# Sequence changes in a minibinder against a Bacteroidales DUF2493 domain-containing protein

The starting design is a 91-residue, four-helix minibinder modelled against a DUF2493 domain-containing protein from Bacteroidales, with helices 2 and 4 forming most of the interface.

Starting design: SALEKMLELFEDFYEDIMKDHDEFLNYLEEKEDYYKEQSEEMMEQLEDLIEENADTFSAVAAILGMSEEDMKEQALELFAQFAVEKAAEAQ

Target: MTDYRVIIAGSRSFNDYALLREHCLSILQEKMKTHRVIIVSGHARGADSLGERFANEFRLPFELHPAKWRLLGKAAGMVRNAEMAKCSDALIAFWDGKSRGTGHMIKFARRNGLDISILDYTRIKAGNITIASPLPSKPVVQSLDDIKQKMSNTSFKR

In silico complex, binder last:
Amino acid sequence: MTDYRVIIAGSRSFNDYALLREHCLSILQEKMKTHRVIIVSGHARGADSLGERFANEFRLPFELHPAKWRLLGKAAGMVRNAEMAKCSDALIAFWDGKSRGTGHMIKFARRNGLDISILDYTRIKAGNITIASPLPSKPVVQSLDDIKQKMSNTSFKR
Amino acid sequence: SALEKMLELFEDFYEDIMKDHDEFLNYLEEKEDYYKEQSEEMMEQLEDLIEENADTFSAVAAILGMSEEDMKEQALELFAQFAVEKAAEAQ
């Protein structure tokens, strides 16, 4: 059975497990029949912790990516989110439409070609699932090493 | 070059967000809210840096063959990589 690695993430204010449970089941119910679904968590309070609770309730494996605050300081959360996007297949995001951490998580997921589902939980009446389309040109994530190599190689092409 | 200018911007930004790192760590009595607030502020500052230097990032976009919109998102990823490199250098 093929692995399907799903990030569950969200804004700091999100605390509604019943909503998360219902939404995640609606998305993952068919995948759980055909794939080994693995919950990928940043191990923070809020949606991350609720996603771990979801994994426990449905006996799904989960994987933790805690932010390295001591090493990376203020950048630790952003780096952790970028790391998770590189090793995952999908993102389910519970977003207030304003949190930059969740907004960056969505951008990283899009650039890495993940399946994306977003619930704007602050607009329950207009509560929307948005599946982000892949970018039309399907941009490749540029590595810093490749950029540095371009800088050292350009003297040869002048 | 535009690539060199972008890396200089990242270097200056990284130094700025790390200059109070010891104080950041001392304030860390395992209070997740403080960490998240500081991270949100840093993310806003990075977005502002990219916008304030749009000419440089537009030139980098041209070198890398991507749209300006794509470059803004790519720049976030590139800074994340830069931060990992800088942290490794400090060890």

Binder helix 2 presents acidic side chains to target Arg12, Arg45 and Arg100, and nonpolar ones to target Met78. Helix 4 covers target Met78, Val79, Phe108 and Leu144, while helix 1 reaches target Arg70, Lys74, Ile147 and Met151. All structures and binding outcomes here are computational predictions, and none has been tested experimentally. Each variant is made from the best design so far, and every change refers to the binder.

## Variant 1

The changes are p.Ile17Arg, p.Leu64Met and p.Asp70Ser. Ile17 in helix 1 grazes target Lys74 and Ala75, Leu64 in helix 3 rests against target Ile147, and Asp70 in helix 4 forms a salt bridge with target Arg111.

The variant is predicted to bind far worse, and the starting design is kept. No reliable complex emerges. Adding an arginine and removing an acid may be unfavorable against so basic a surface, but the effects cannot be separated.

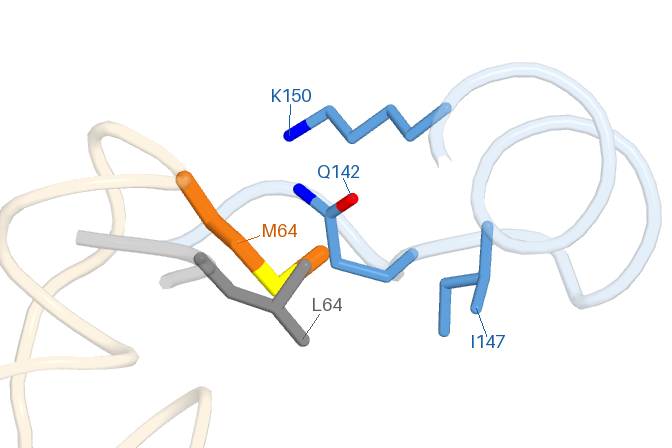
The p.Leu64Met change, overlaid on the earlier pose near target Gln142, Ile147 and Lys150, with the old side chain gray, the new one orange and target residues blue. In every panel, a dashed line is a polar contact in that particular model; the description keeps to bonds found in a majority of the models.

## Variant 2

This variant combines p.Met6Ile, p.Glu40Arg, p.Ala80Leu and p.Gln91Met. Glu40 in helix 2 hydrogen-bonds to target Ser99 and the backbone of target Arg100 and Gly101. Met6 lightly contacts target Ile147, Ala80 meets target Val79, and the terminal Gln91 lies against target Leu71.

Predicted affinity decreases sharply, and the changes are discarded. The binder can no longer be placed with confidence. The charge reversal is a plausible contributor, since arginine cannot accept hydrogen bonds as a carboxylate does and would sit beside target Arg100.

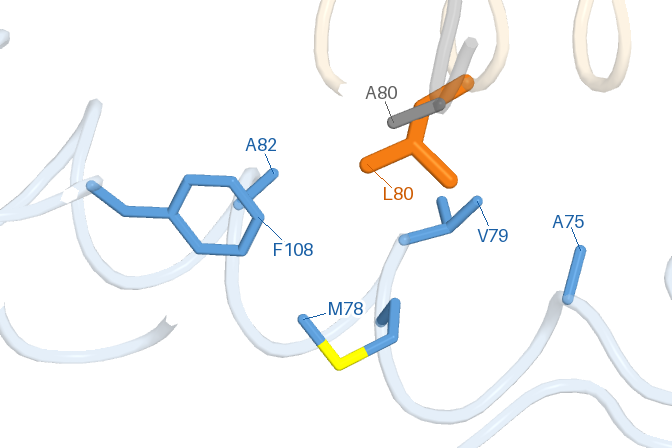
The p.Ala80Leu change among target Ala75, Met78, Val79, Ala82 and Phe108.

## Variant 3

The single change p.Leu3Pro replaces a leucine near the start of helix 1 that contacts target Ile147 and Met151.

The result is a large predicted loss, so the starting design stands. Without a dependable bound model the cause is uncertain. Proline offers less nonpolar surface and lacks a backbone amide hydrogen, either of which might matter in this sequence context.

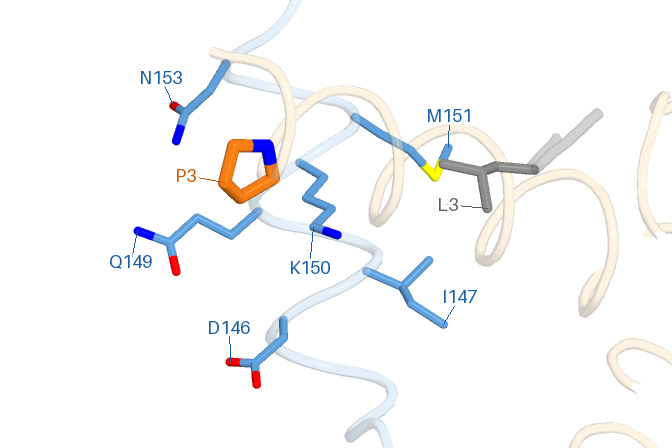
The p.Leu3Pro change, overlaid on the earlier pose beside target Ile147, Lys150 and Met151.

## Variant 4

Here p.Leu25Phe, p.Glu47Ser, p.Leu76Ala and p.Ala87Ser are made together. Leu25 touches target Arg70, and Glu47 pairs with target Arg100 while hydrogen-bonding to target His104. In helix 4, Leu76 sits against target Met78, His104 and Phe108, and Ala87 against target Leu71.

This set is predicted to be very harmful and is dropped. Its bound arrangement is unresolved. Shortening binder residues 47 and 76 would be expected to remove a charge pair and uncover a nonpolar patch, although neither change is tested alone.

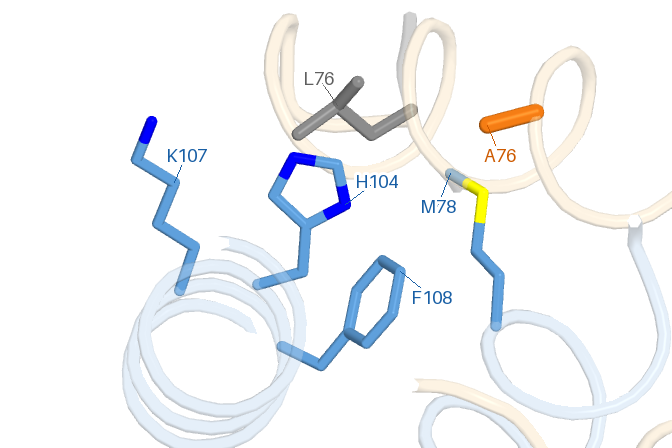
The p.Leu76Ala change, overlaid on the earlier pose with target Met78, His104, Lys107 and Phe108.

## Variant 5

The changes are p.Leu3Pro, p.Lys36Glu, p.Met66Val and p.Leu76Phe. Leu3 contacts target Ile147 and Met151, Lys36 in helix 2 lies against target Arg12, and the loop residue Met66 brushes target Gln142. Leu76 covers target Met78, His104 and Phe108.

The variant is predicted to bind better and becomes the best design so far. Glu36 stays beside target Arg12, reaches target Trp69 and forms a salt bridge with target Arg80. Phe76 offers an aromatic ring to the patch that leucine covered. Pro3 retains only target Met151, and Val66 has no stable partner. Because proline alone gives a large predicted loss, the other changes probably compensate, perhaps through better charge matching and fuller packing.

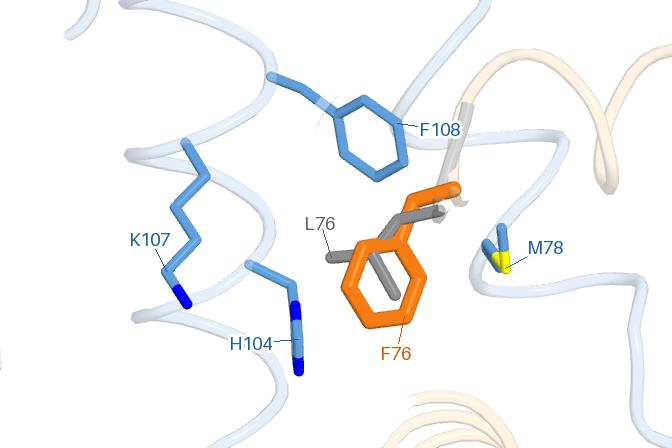
The p.Leu76Phe change beside target Met78, His104, Lys107 and Phe108.

## Variant 6

This variant carries p.Leu25Val, p.Ser39Asn, p.Gln74Met and p.Ala80Val. Leu25 touches target Arg70. Ser39 in helix 2 contacts target Trp69 and hydrogen-bonds to the target backbone at Lys74, Gly77 and Met78. In helix 4, Gln74 skims target Arg111, Val141 and Gln142, and Ala80 meets target Val79.

Predicted affinity increases, and all four changes are carried forward. Val80 spans target Met78, Val79 and Ala82, and Met74 settles against target Arg111. Asn39 keeps serine's partners, though its bond to target Gly77 becomes a packing contact, and Val25 still touches target Arg70. A closer fit along helix 4 may underlie the predicted gain.

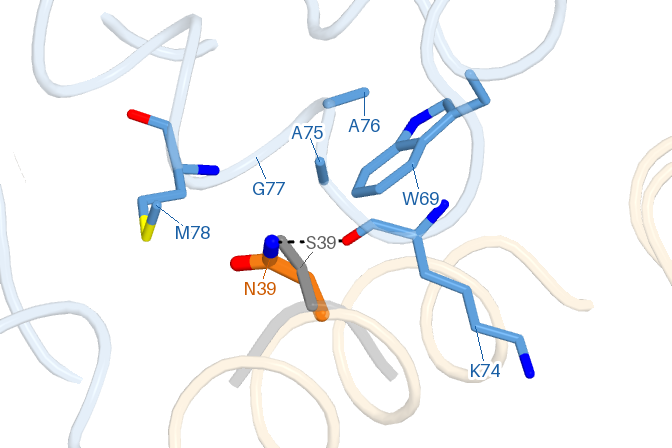
The p.Ser39Asn change with target Trp69 and the segment from Lys74 to Met78.

## Variant 7

The change p.Leu78Glu replaces a helix 4 leucine lying against target Ser143, Leu144 and Ile147.

A large predicted loss follows, and leucine is retained. Glu78 makes only marginal contact with target Leu144. Nearby, binder Gln81 loses its packing against target Ser143 and Leu144 and its hydrogen bond to the Leu144 backbone. A carboxylate is costly to bury against nonpolar side chains, which probably loosens this part of the interface.

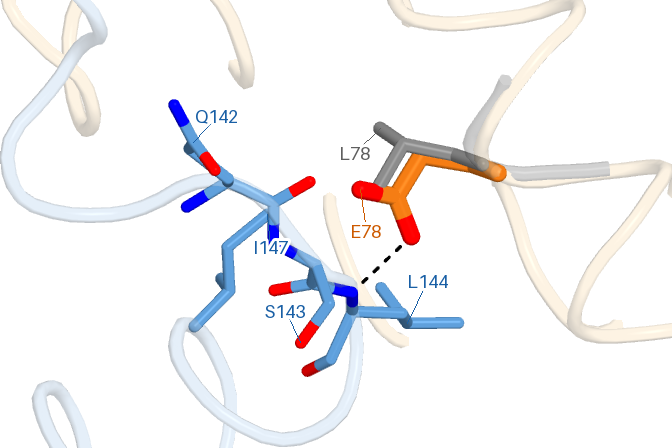
The p.Leu78Glu change facing target Gln142, Ser143, Leu144 and Ile147.

## Variant 8

In helix 3, p.Ala59Ser alters a residue with no persistent target contact.

The change is predicted to be helpful and joins the best design so far. Ser59 also stays clear of the target. Binder Glu73 gains a contact with target Lys107 elsewhere, but the contacts offer no direct explanation.

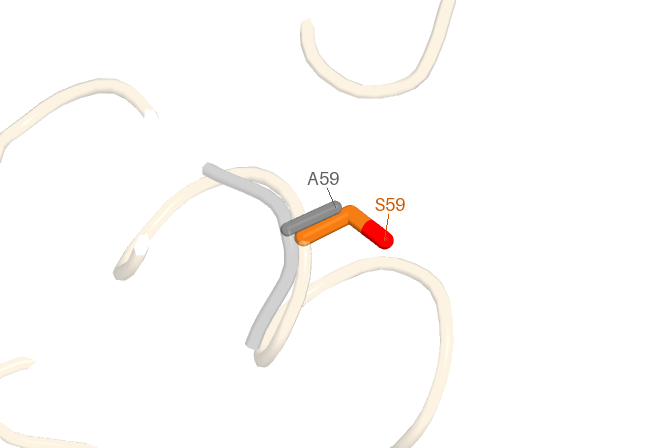
The p.Ala59Ser change, with no target residue near enough to be drawn.

## Variant 9

The changes are p.Val25Leu, p.Met74Leu, p.Phe76Leu and p.Val80Ala. Val25 touches target Arg70, and Met74 touches target Arg111 and Gln142. Phe76 covers target Met78, His104 and Phe108, while Val80 covers target Met78, Val79 and Ala82.

The variant is predicted to bind far worse and is set aside. Leu25 and Leu76 keep the same partners, but Leu74 retains only target Arg111 and Ala80 only target Val79. Reduced nonpolar bulk around target Met78 is a likely contributor, apparently outweighing new binder contacts with target Lys150 and Asn112.

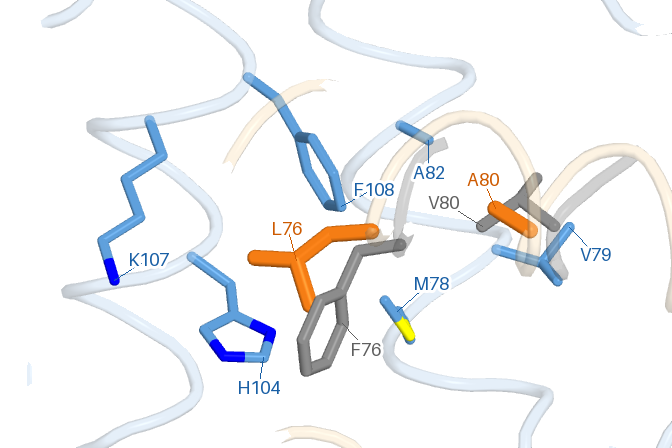
The p.Phe76Leu and p.Val80Ala changes against target Met78, Val79, Ala82, His104 and Phe108.

## Variant 10

Here p.Val25Leu is made alone, at the end of helix 1 where valine contacts target Arg70.

Predicted affinity decreases, so valine stays. Leu25 touches the same arginine and binder Leu64 gains target Lys150, leaving the decrease unexplained by contacts. The predicted loss is smaller than in variant 9, suggesting that the helix 4 changes add a cost there.

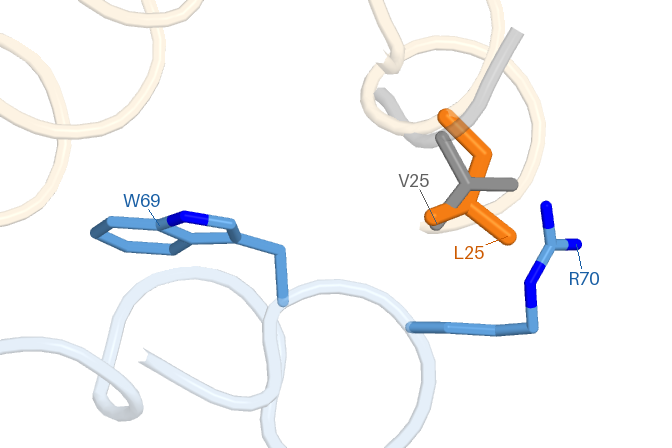
The p.Val25Leu change next to target Trp69 and Arg70.

## Variant 11

This variant combines p.Glu40Gln, p.Glu44Trp, p.Leu64Lys and p.Leu78Thr. Glu40 hydrogen-bonds to target Ser99 and the target backbone at Arg100 and Gly101, and Glu44 forms a salt bridge with target Arg100. Both leucines contact target Ile147, and Leu78 also meets target Leu144.

The combination is predicted to be harmful and is not kept. Gln40 touches target Gly101 without the hydrogen bonds, and Trp44 lies against target Arg100 without the charge pair. Lys64 and Thr78 make no lasting target contact. Either the missing acids or the missing nonpolar contacts could be responsible.

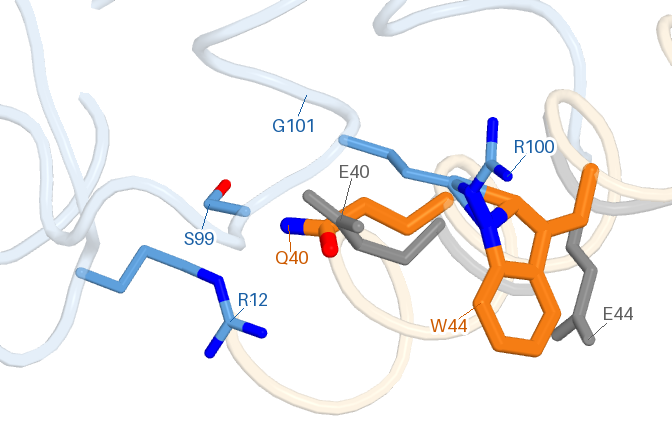
The p.Glu40Gln and p.Glu44Trp changes near target Arg12, Ser99, Arg100 and Gly101.

## Variant 12

The changes are p.Val25Leu, p.Leu28Asp and p.Gly65Asn. Val25 contacts target Arg70, whereas Leu28 and Gly65 occupy loops with no regular target partner.

Together they give a predicted gain, making this the best design so far. Leu25 now hydrogen-bonds through its backbone to target Arg70, binder Tyr27 reaches target Trp69, and binder Leu64 reaches target Lys150, while some other contacts lapse. Neither new loop residue engages the target. Since leucine alone is predicted to be harmful, the loop changes probably make the difference, possibly because aspartate and asparagine suit turns.

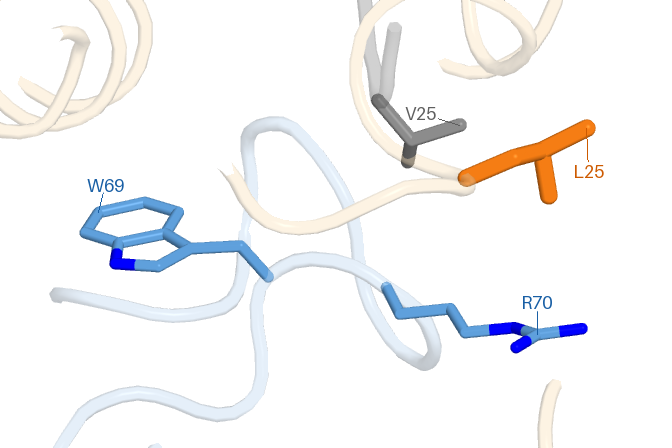
The p.Val25Leu change in this variant, shown with target Trp69 and Arg70.

## Variant 13

Here p.Glu32Trp, p.Asn39Glu, p.Met74Tyr and p.Val84Trp are combined. Glu32 hydrogen-bonds to target Trp69. Asn39 touches target Trp69 and Gly77 and bonds to the target backbone at Lys74 and Met78. Met74 contacts target Arg111, and Val84 contacts target Val79.

The variant is predicted to bind worse and is discarded. Trp32 meets target Arg45, Tyr74 hydrogen-bonds to target Arg111, and Trp84 adds target Leu71 and Leu72. Glu39 pairs with target Arg12 but gives up the backbone bonds. Meanwhile, binder Asp33 loses its bridge to that arginine, and binder Tyr35 and Glu36 lose target Trp69. Disturbance along helix 2 may outweigh the added contacts.

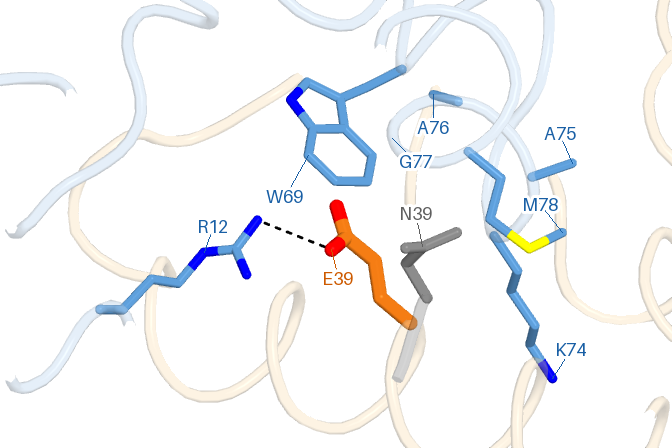
The p.Asn39Glu change with target Arg12, Trp69 and the segment from Lys74 to Met78.

## Variant 14

The change p.Glu77Asp shortens a helix 4 acid that lies against target Phe108 and Arg111 and forms a salt bridge with the latter.

It is predicted to be harmless but offers no clear advantage, so glutamate remains. Asp77 preserves the salt bridge and the contact with target Phe108, suggesting that either length serves here.

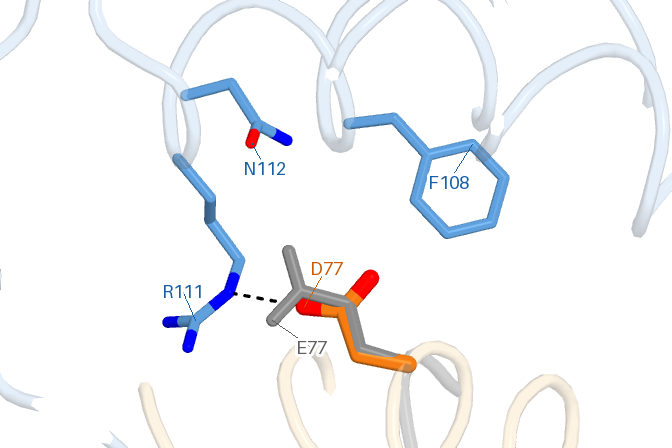
The p.Glu77Asp change beside target Phe108, Arg111 and Asn112.

## Variant 15

This variant carries p.Pro3Met, p.Glu30Asp, p.Glu36Tyr and p.Gln38Glu. Pro3 touches target Met151, the loop residue Glu30 has no stable partner, and Gln38 grazes target Lys74. Glu36 contacts target Arg12 and Trp69 and pairs with target Arg80.

Predicted affinity decreases steeply, and none of the changes is kept. The modelled complex is too uncertain for contacts to be assigned. Replacing an acid between two target arginines with a bulky, neutral ring is a plausible cause, though it is not isolated.

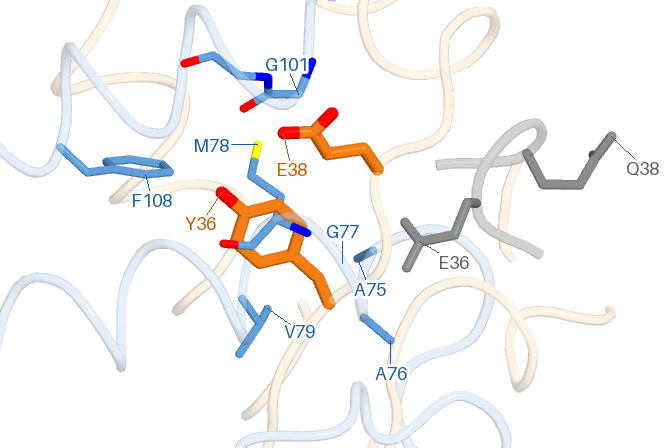
The p.Glu36Tyr and p.Gln38Glu changes, overlaid on the earlier pose, with target Ala75 to Val79, Gly101, Thr102 and Phe108.

## Variant 16

Near the start of helix 1, p.Glu4Val replaces a glutamate resting against target Met151.

Predicted affinity is essentially unchanged, and the best design so far stands. Val4 touches the same methionine, while binder Glu73 loses contact with target Arg111. This peripheral position appears not to need its charge.

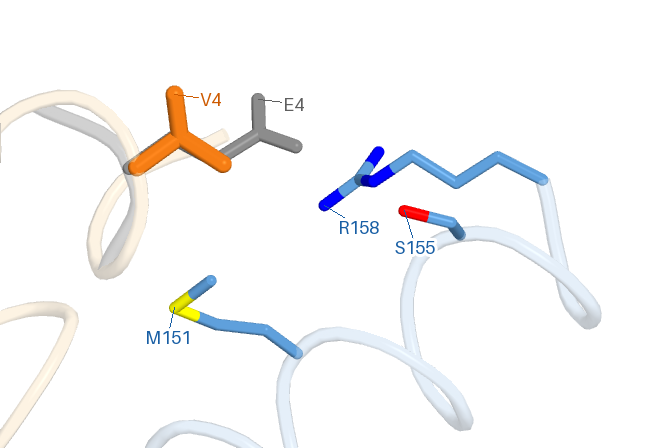
The p.Glu4Val change near target Met151, Ser155 and Arg158.

## Variant 17

The changes are p.Glu4Leu, p.Met18Val, p.Glu40Asp and p.Asp70Glu. Glu4 touches target Met151, and Glu40 hydrogen-bonds to the target backbone at Arg100 and Gly101. Met18 and Asp70 make only glancing contact with target Leu72 and Arg111, respectively.

The variant is predicted to bind about equally well and is not adopted. Asp40 keeps the bond to target Gly101 and pairs with target Arg12, and Glu70 bridges to target Arg110 and Arg111. Val18 touches target Ala75 and shares a backbone hydrogen bond with target Lys74, while Leu4 only skims target Met151. Binder His21 and Asp33 lose their bonds to target Arg70 and Arg12, respectively, so gains and losses may cancel.

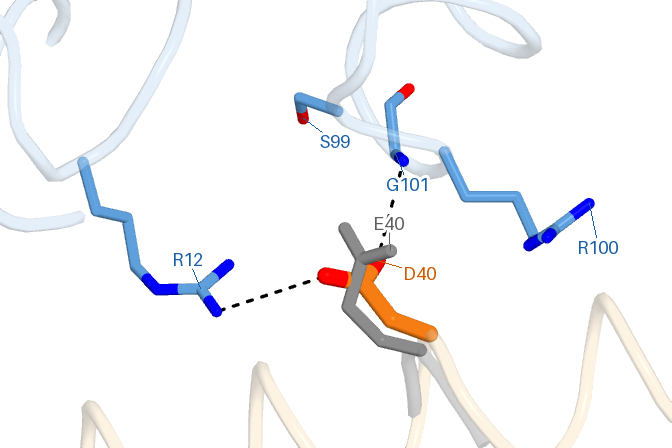
The p.Glu40Asp change among target Arg12, Ser99, Arg100 and Gly101.

## Final design and target preferences

The best design overall is variant 12, which has a confidently modelled interface and is predicted to bind far better than the starting design. It accumulates the changes of variants 5, 6, 8 and 12, with binder position 25 back at its original leucine.

Final design: SAPEKMLELFEDFYEDIMKDHDEFLNYDEEKEDYYEEQNEEMMEQLEDLIEENADTFSSVAAILNVSEEDMKEMAFELFVQFAVEKAAEAQ

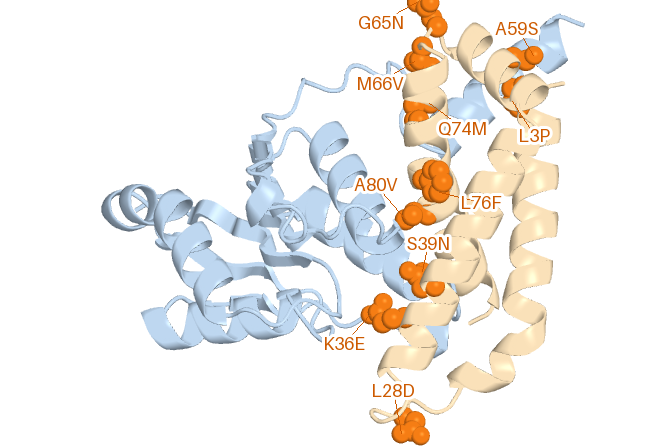
The whole final complex, with the target pale blue, the binder pale orange and side chains that differ from the start as orange spheres.

The predictions favor a binder that covers the target's nonpolar patches with substantial hydrophobic side chains. Binder Phe76 and Val80, supported by Met42, Met43, Leu46 and Phe79, surround target Met78. Binder Leu78 covers target Leu144 and Ile147, with binder Leu64 alongside and binder Gln81 bonding to the nearby target backbone.

They also favor an acidic helix 2, in which binder Asp33, Glu36, Glu37, Glu44 and Glu47 meet target arginines. Binder position 40 appears to want a carboxylate, and position 39 a small, neutral hydrogen-bonding residue such as asparagine, both engaging the target backbone. Most of these preferences are inferred from grouped changes or modelled contacts. Binder position 4 tolerates valine and position 77 either acid, whereas the effects at positions 3 and 25 depend on accompanying changes.

The clearest thing to avoid is an acid at binder position 78. Predicted losses also accompany variants that shrink binder residues 76 and 80, remove the acid at 36 or 40, or give up the backbone hydrogen bonds at 39.